Client: The target is the bacterial probable Fe(2+)-trafficking protein: MANESCDPKPEPAQSEPVKPGTRMVKCVKLGKELPGLDRIPWQGELGKRVYESVSKDAWKLWLEYSKMIMNEYRLNPLDPNSQKIMGEQMEQFFFGEGAKLPEGYVPPKAKG

The starting minibinder is: SRKARVEAELMRILAIILEKAREAKKKGWTMEEVFELVEPYAQRIRRIYRENGLSYKKFEYFLEFTILRIYIILSQ

In silico complex, binder last:
């Protein structure tokens, strides 16, 4: 066991409301402690930052937003502009100034 | 041209990956199972990039885009 306990009783009797092994993060997008991702979802430093500080719920918000971006701009993974846009949009979405969403945000519907 | 044929092949492989992900979602496969299914295709893409002198950085972007598309499919 790693010795990273900070306080006595860091796990009260309600430590099992989520599946065992669920990692919690202080979600920078939603401003509260929520279940984190099960694996690093993106390569490079950006992926590490997302893994350490973005919840599954915030990741789903990004997925909805990214669908809109891909459809609107017809992004192509072989096009250097598309590659640049997607990385910049992800970084801005999670870590850009004003990136935190209001409580209860619902993304626009992306499909017809 | 040769560049156009390589790019068409990469987009074909992407389409196969996405179709496999849609089928796996319908069958209730876990995220882990889907990534295992996709791994041989990712290795094929990597080989195409290497064999055609394309940058590793661009391979990473292509793979990241593909993984994002898989996440989107599995979240629907």
């Amino acid at each position: 066991m790693a010795n990273e306990s900070c306080d006595p009783k860091p796990e009260p009797a309600q430590s099992e409301p989520v599946k065992p092994g669920t990692r919690m993060v202080k979600c920078v997008k939603l401003g509260k402690e929520l279940p984190g991702l099960d694996r690093i979802p993106w390569q490079g430093e950006l992926g590490k930052r997302v893994y350490e500080s973005v919840s599954k719920d915030a990741w789903k918000l990004w997925l909805e937003y990214s669908k809109m971006i891909m459809n609107e701009y017809r992004l192509n993974p072989l096009d250097p502009n598309s590659q640049k846009i997607m990385g910049e949009q992800m970084e801005q979405f999670f870590f850009g100034e004003g990136a935190k969403l209001p409580e209860g945000y619902v993304p626009p519907k992306a499909k017809g | 041209s040769r560049k156009a044929r390589v790019e068409a092949e990469l987009m074909r492989i992407l389409a196969i990956i996405l179709e496999k992900a849609r089928e796996a979602k319908k069958k209730g496969w876990t995220m882990e199972e889907v990534f295992e299914l996709v791994e041989p295709y990712a290795q094929r893409i990597r080989r195409i990039y290497r064999e055609n002198g394309l940058s590793y950085k661009k391979f990473e972007y292509f793979l990241e885009f593909t993984i994002l598309r898989i996440y989107i499919i599995l979240s629907q």

Consultant: Every structure and binding outcome here is computed, not measured.

Client: The first mutant changes binder glutamate 32 to isoleucine, tyrosine 49 to aspartate and glutamine 76 to serine. The originals graze target Arg39, Leu78 and Lys67, respectively. Suppose I claim it binds better: agree or disagree?

Consultant: Disagree; it is predicted to bind worse. No reliable pose emerges, so contacts cannot show which mutation is responsible.

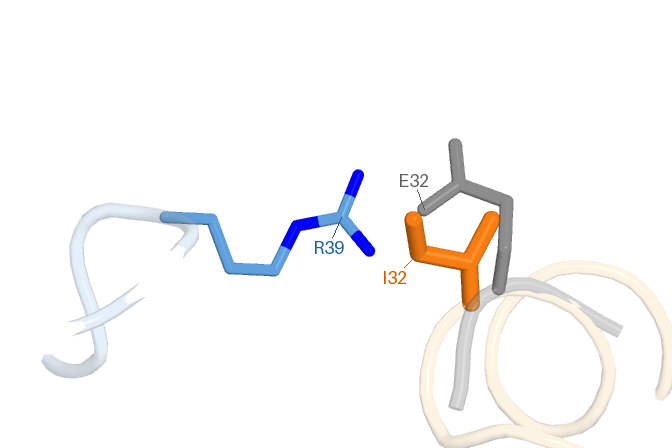
Glutamate 32 to isoleucine near target Arg39, overlaid on the earlier pose, with the old side chain gray, the new orange and the target blue. The close-ups each come from a single predicted structure, whose polar contacts are dashed; the text goes by what most predictions agree on, which may be fewer bonds.

Client: Isoleucine 72, on the binder's third helix, lies against target Leu63, Lys67 and Met70. Is isoleucine 72 to tyrosine a help, a hindrance or neither?

Consultant: A large predicted hindrance. The binder has no settled placement, perhaps because the ring is too bulky for this spot on the target's helix.

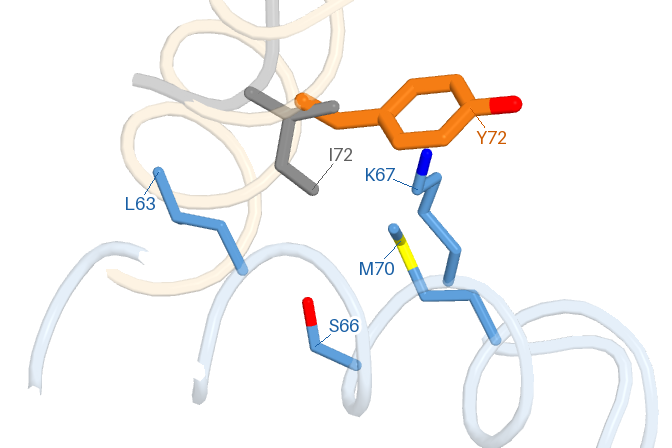
Isoleucine 72 to tyrosine beside target Leu63, Lys67 and Met70.

Client: Next come glutamate 60 to proline, phenylalanine 62 to valine and glutamate 64 to tryptophan. Both glutamates meet target Gln43, Glu64 hydrogen-bonds to target Trp42 and the Gln43 backbone, and Phe62 covers target Pro77 and Leu78. Does this mutant gain binding?

Consultant: No, it loses much of its predicted binding and has no dependable pose. Proline may distort the third helix, valine offers less surface, and tryptophan removes a hydrogen-bonding carboxylate, but their effects cannot be separated.

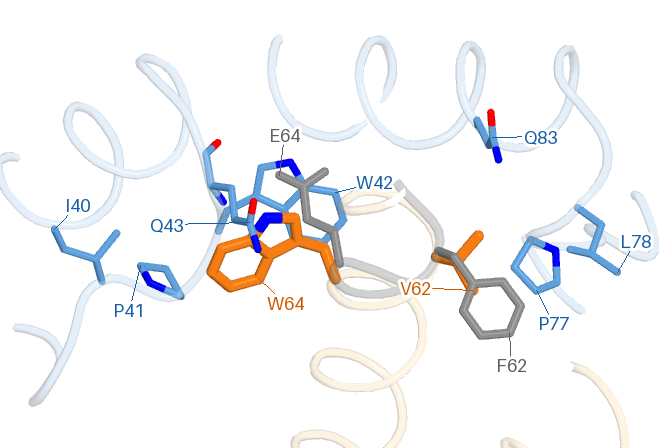
Glutamate 64 to tryptophan and phenylalanine 62 to valine, overlaid on the earlier pose near target Trp42, Gln43, Pro77 and Leu78.

Client: Do leucine 10 to methionine, phenylalanine 35 to isoleucine and tyrosine 61 to alanine together strengthen, weaken or preserve binding? The originals, one per helix, touch target Leu78, Arg39 and Gln83, respectively.

Consultant: They strengthen it, by this prediction, and this becomes the working design. Met10 and Ala61 keep those partners, while Ile35 has no steady one. Binder Leu14 picks up target Pro77 and binder Phe65 reaches target Ser82, while Glu60 leaves target Gln43. Smaller side chains may let the binder settle differently, though no single mutation can take the credit.

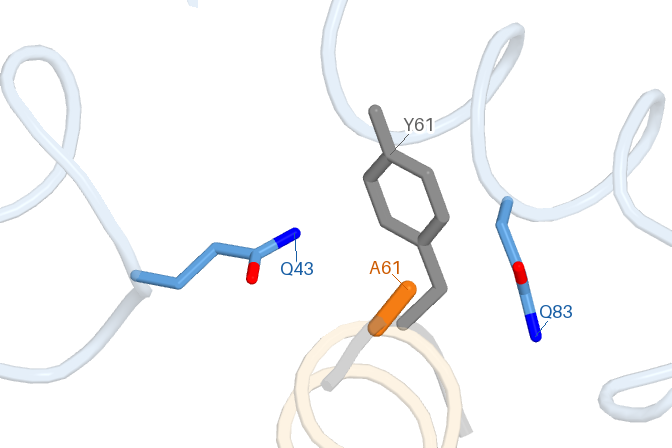
Tyrosine 61 to alanine beside target Gln43 and Gln83.

Client: Leucine 14, on the first helix, now touches target Pro77. Claim: leucine 14 to arginine binds better than the working design. Agree?

Consultant: Agree, it is predicted to bind far better, and it is carried forward. Arg14 still rests on Pro77, joined by binder Met11. Glu60 regains target Gln43, and binder Leu68 loses target Trp62. Arginine may suit an interface edge, with its stem against proline and its charge in water, but the contacts hardly explain so large a gain.

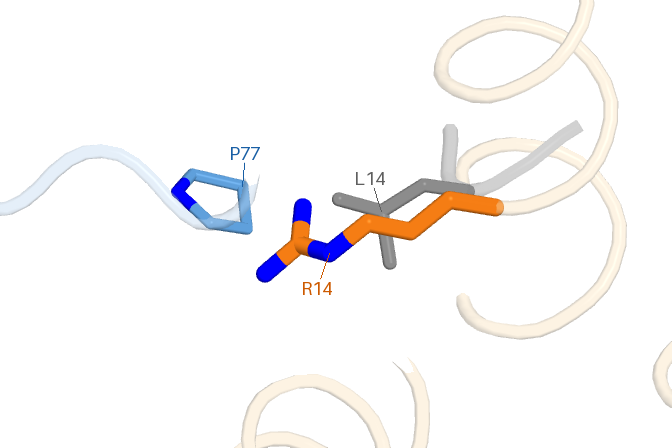
Leucine 14 to arginine beside target Pro77.

Client: What is your verdict on glutamate 32 to aspartate, phenylalanine 65 to tryptophan and tyrosine 71 to aspartate? Glu32 now forms a salt bridge with target Arg39. Phe65 touches target Met70, Leu75, Pro77, Gln83 and Met86. Tyr71 hydrogen-bonds to Arg39 and lies on target Pro41, Trp59 and Leu63.

Consultant: A predicted hindrance. Asp32 loses the bridge, while Trp65 keeps the old contacts and adds target Ser82. Asp71 hydrogen-bonds to Trp59 but packs only against Leu63. Trading a ring for a charge on that nonpolar patch is one plausible cost.

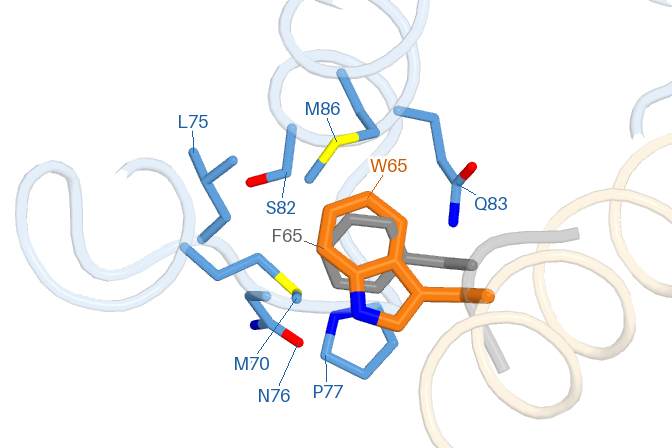
Phenylalanine 65 to tryptophan among target Met70, Leu75, Pro77, Ser82, Gln83 and Met86.

Client: Does glutamate 32 to aspartate alone, shortening the side chain that bridges to target Arg39, count as a gain?

Consultant: No, predicted binding is about equal, so the working design stays. Aspartate keeps the bridge, and binder Ile35 also meets Arg39. Either acid apparently serves here.

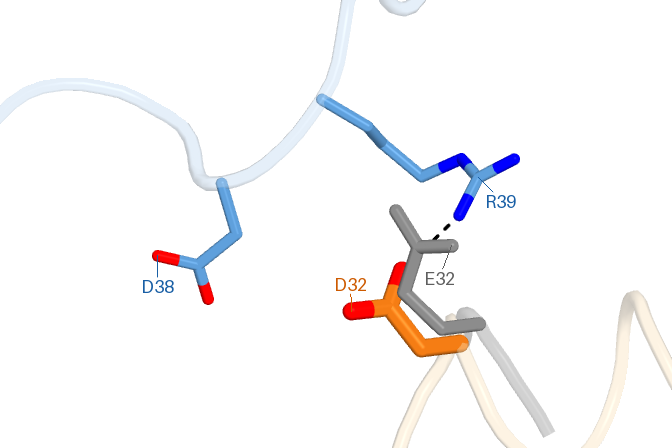
Glutamate 32 to aspartate beside target Asp38 and Arg39.

Client: What is your estimate for glutamate 7 to aspartate, glutamate 60 to tryptophan and phenylalanine 62 to arginine? On the target, the first touches Leu78, the second Gln43, and the third Pro77 and Leu78.

Consultant: They greatly weaken predicted binding, leaving no trustworthy pose. Replacing the ring against that nonpolar loop with a charge is a likely cause, though the other mutations may contribute.

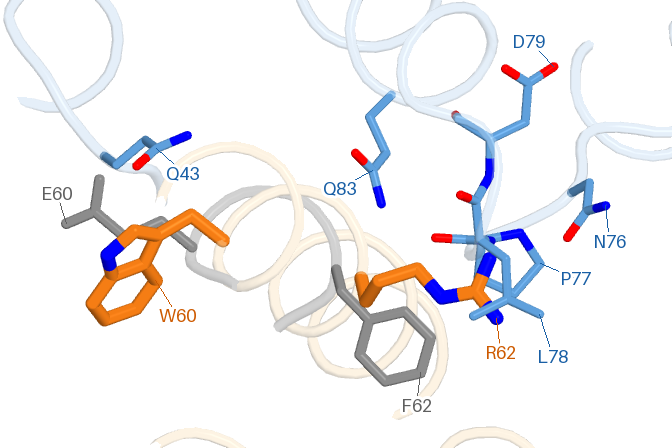
Phenylalanine 62 to arginine and glutamate 60 to tryptophan, overlaid on the earlier pose near target Gln43, Pro77 and Leu78.

Client: Tyrosine 71 bonds to target Arg39 and covers target Pro41, Trp59 and Leu63. Would you agree that tyrosine 71 to alanine binds better?

Consultant: I disagree; it is predicted to bind far worse. Alanine retains only Leu63, probably being too short to span the patch.

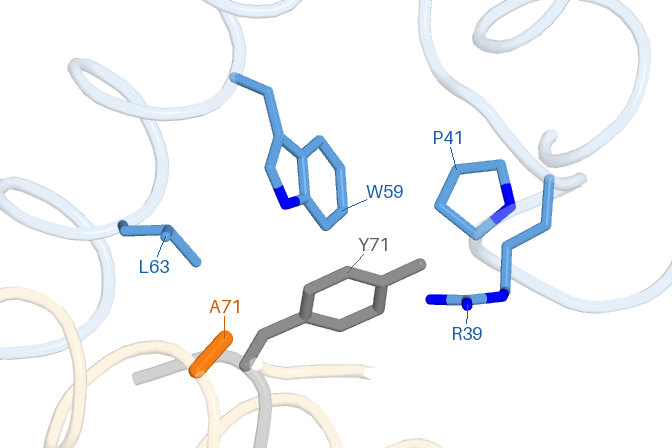
Tyrosine 71 to alanine beside target Arg39, Pro41, Trp59 and Leu63.

Client: Does isoleucine 72 to tyrosine help or hinder in the current working design? The isoleucine still touches target Leu63, Lys67 and Met70.

Consultant: It again greatly hinders modelled binding. Tyrosine keeps Leu63 and Lys67 but loses Met70, and binder Glu32 loses its bridge to target Arg39. That suggests the larger ring shifts the binder.

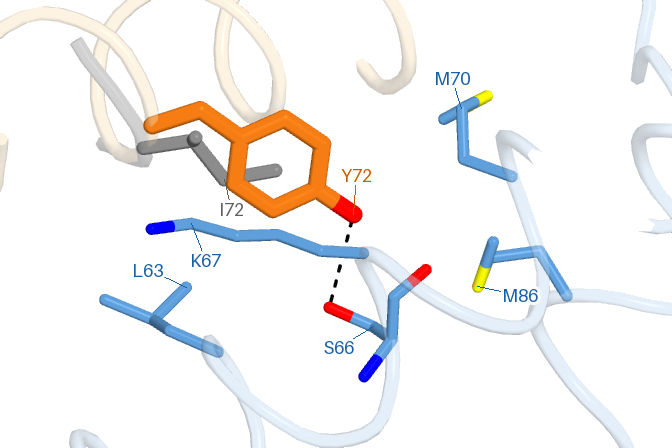
Isoleucine 72 to tyrosine near target Leu63, Lys67, Met70 and Met86.

Client: Is tyrosine 71 to phenylalanine a gain-of-binding mutation? It removes just the hydroxyl that bonds to target Arg39.

Consultant: No, predicted binding falls steeply. The ring still covers target Pro41, Trp59 and Leu63, so the hydroxyl appears to matter in this working design.

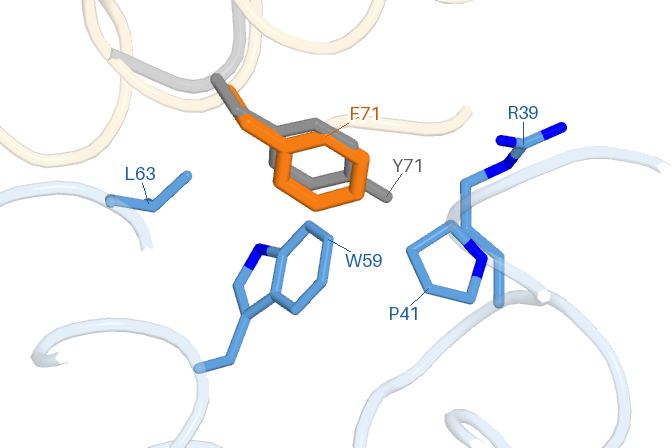
Tyrosine 71 to phenylalanine beside target Arg39, Pro41, Trp59 and Leu63.

Client: How would you estimate isoleucine 35 to valine, arginine 69 to serine and isoleucine 72 to valine? Ile35 has no steady partner, Arg69 touches target Met70, and Ile72 touches target Leu63, Lys67 and Met70.

Consultant: They weaken binding, by this prediction. Val35 grazes target Arg39, Ser69 only brushes Met70, and Val72 keeps just Lys67. Binder Glu64 adds a hydrogen bond to target Gln43, but binder Glu32 loses its bridge. Thinner packing around Met70 may explain the combined loss.

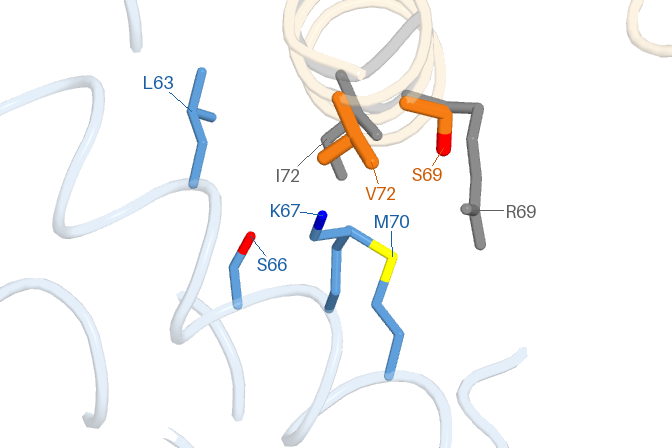
Isoleucine 72 to valine and arginine 69 to serine beside target Leu63, Lys67 and Met70.

Client: Phenylalanine 62 rests on target Pro77 and Leu78. Claim: phenylalanine 62 to serine makes a better binder. Agree or disagree?

Consultant: Disagree; it is predicted to be far worse, with no well-defined pose. Small, polar serine presumably cannot bury those nonpolar side chains.

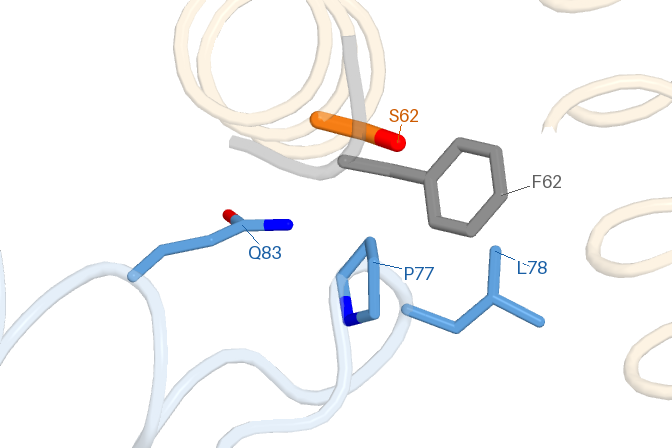
Phenylalanine 62 to serine beside target Pro77, Leu78 and Gln83.

Client: And your verdict on isoleucine 72 to aspartate, at the position touching target Leu63, Lys67 and Met70?

Consultant: A severe predicted hindrance, and the placement becomes uncertain. Despite the nearby lysine, burying a charge against leucine and methionine is probably too costly.

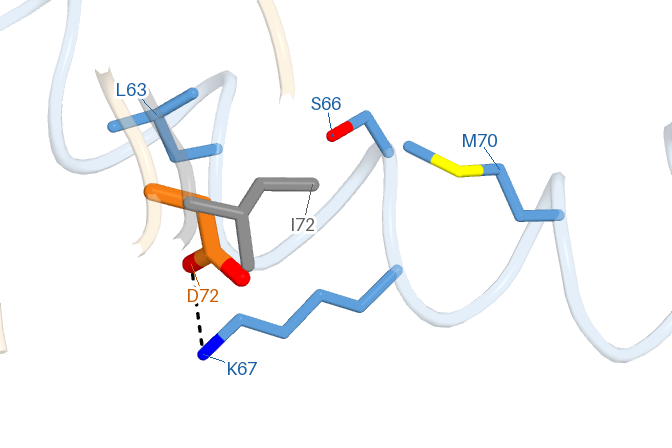
Isoleucine 72 to aspartate beside target Leu63, Lys67 and Met70.

Client: Should phenylalanine 62 to glutamate, replacing the ring on target Pro77 and Leu78, be considered a gain?

Consultant: No, predicted binding drops sharply, and no convincing complex forms. Glutamate is longer than serine yet also fails, suggesting this loop needs a nonpolar partner.

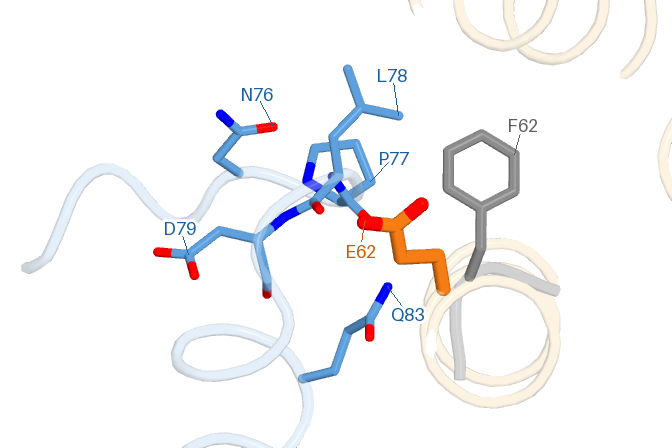
Phenylalanine 62 to glutamate, overlaid on the earlier pose near target Pro77, Leu78 and Asp79.

Client: Does phenylalanine 65 to methionine strengthen, weaken or preserve binding? The ring, midway along the third helix, touches target Met70, Leu75, Pro77, Gln83 and Met86.

Consultant: It greatly strengthens predicted binding and joins the working design. Met65 lies against target Ser82, Gln83 and Met86, while binder Glu60 leaves target Gln43. A flexible side chain may fit that target helix better than a rigid ring, though the contacts alone do not explain the gain.

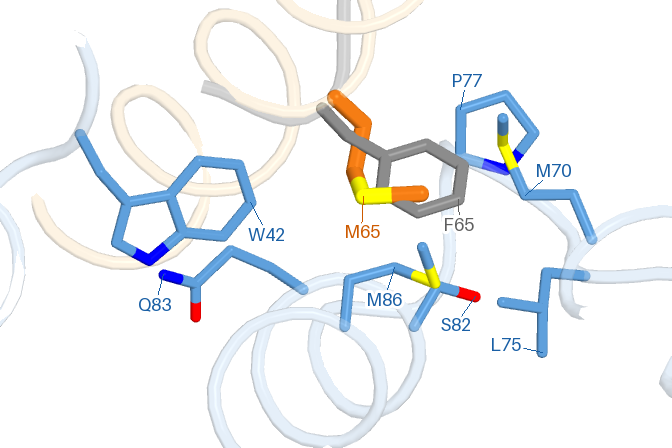
Phenylalanine 65 to methionine among target Met70, Leu75, Pro77, Ser82, Gln83 and Met86.

Client: Now take glutamate 32 to aspartate, isoleucine 35 to leucine and tyrosine 71 to alanine. The first two currently graze target Arg39, and Tyr71 covers target Pro41, Trp59 and Leu63 without its earlier hydrogen bond. Would you agree this mutant binds better?

Consultant: I disagree; it is predicted to be about equal, and is not kept. Asp32 still grazes Arg39, Leu35 settles against it, and Ala71 keeps only Leu63. Given alanine's earlier cost, Leu35 may compensate, or the Met65 design may depend less on tyrosine.

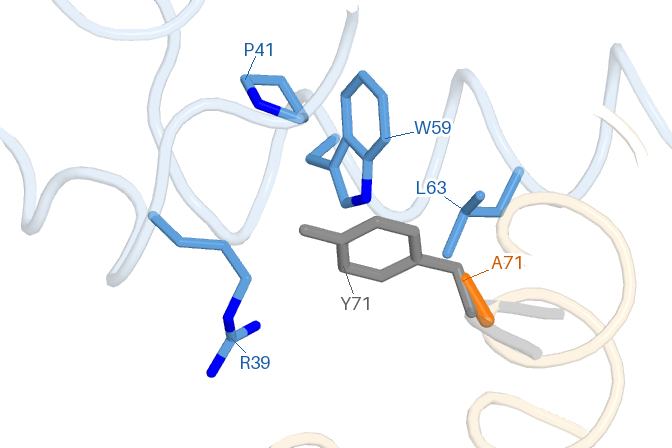
Tyrosine 71 to alanine near target Arg39, Pro41, Trp59 and Leu63.

Client: Is tyrosine 71 to leucine, replacing the ring on target Pro41, Trp59 and Leu63, a help, a hindrance or neither?

Consultant: A major predicted hindrance, with no reliable pose. Nonpolar character alone seems insufficient. Branched leucine may fit poorly where a flat ring lies, while alanine at least takes little room.

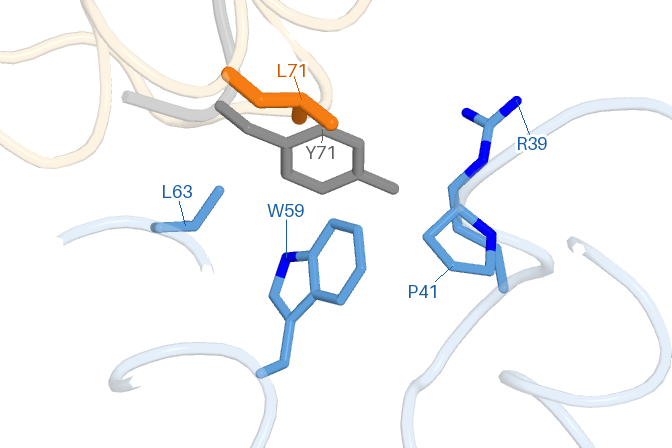
Tyrosine 71 to leucine beside target Arg39, Pro41, Trp59 and Leu63.

Client: Glutamate 64 touches target Trp42 and hydrogen-bonds to target Gln83 and Gln43, including the latter's backbone. Does glutamate 64 to glutamine gain binding?

Consultant: No, the predicted effect is neutral, so glutamate stays. Glutamine keeps the Trp42 and Gln43 packing and the backbone bond, suggesting the charge and the other bonds are dispensable.

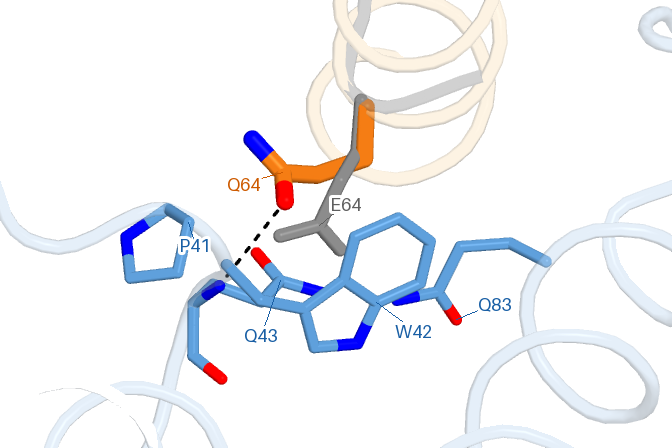
Glutamate 64 to glutamine beside target Trp42, Gln43 and Gln83.

Client: Which design is best overall?

Consultant: The one carrying leucine 10 to methionine, leucine 14 to arginine, phenylalanine 35 to isoleucine, tyrosine 61 to alanine and phenylalanine 65 to methionine. Its interface is confidently modelled, and it is predicted to bind far better than the start: SRKARVEAEMMRIRAIILEKAREAKKKGWTMEEVIELVEPYAQRIRRIYRENGLSYKKFEAFLEMTILRIYIILSQ

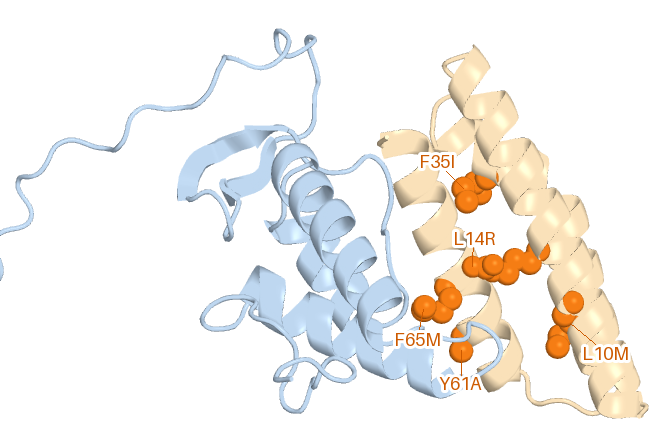
The final complex, with the target pale blue, the binder pale orange and the changed side chains as orange spheres.

Client: What does this target want from a binder?

Consultant: The predictions favor a largely nonpolar third helix, supported by the first. Binder Phe62 covers target Pro77 and Leu78, alongside binder Glu7, Met10, Met11 and Arg14, with arginine strongly preferred to leucine at 14. Binder Leu68 and Ile72 meet the surface around target Met70, and methionine beats phenylalanine at 65.

At binder position 64, glutamate or glutamine can bond to the target's Gln43 backbone. Tyrosine is safest at 71, where phenylalanine and leucine fare badly and alanine is tolerated in only one combination. Met10, Ile35 and Ala61 are supported only as a group. Above all, the predictions argue against polar or charged replacements at 62, and against a bulky ring or an acid at 72.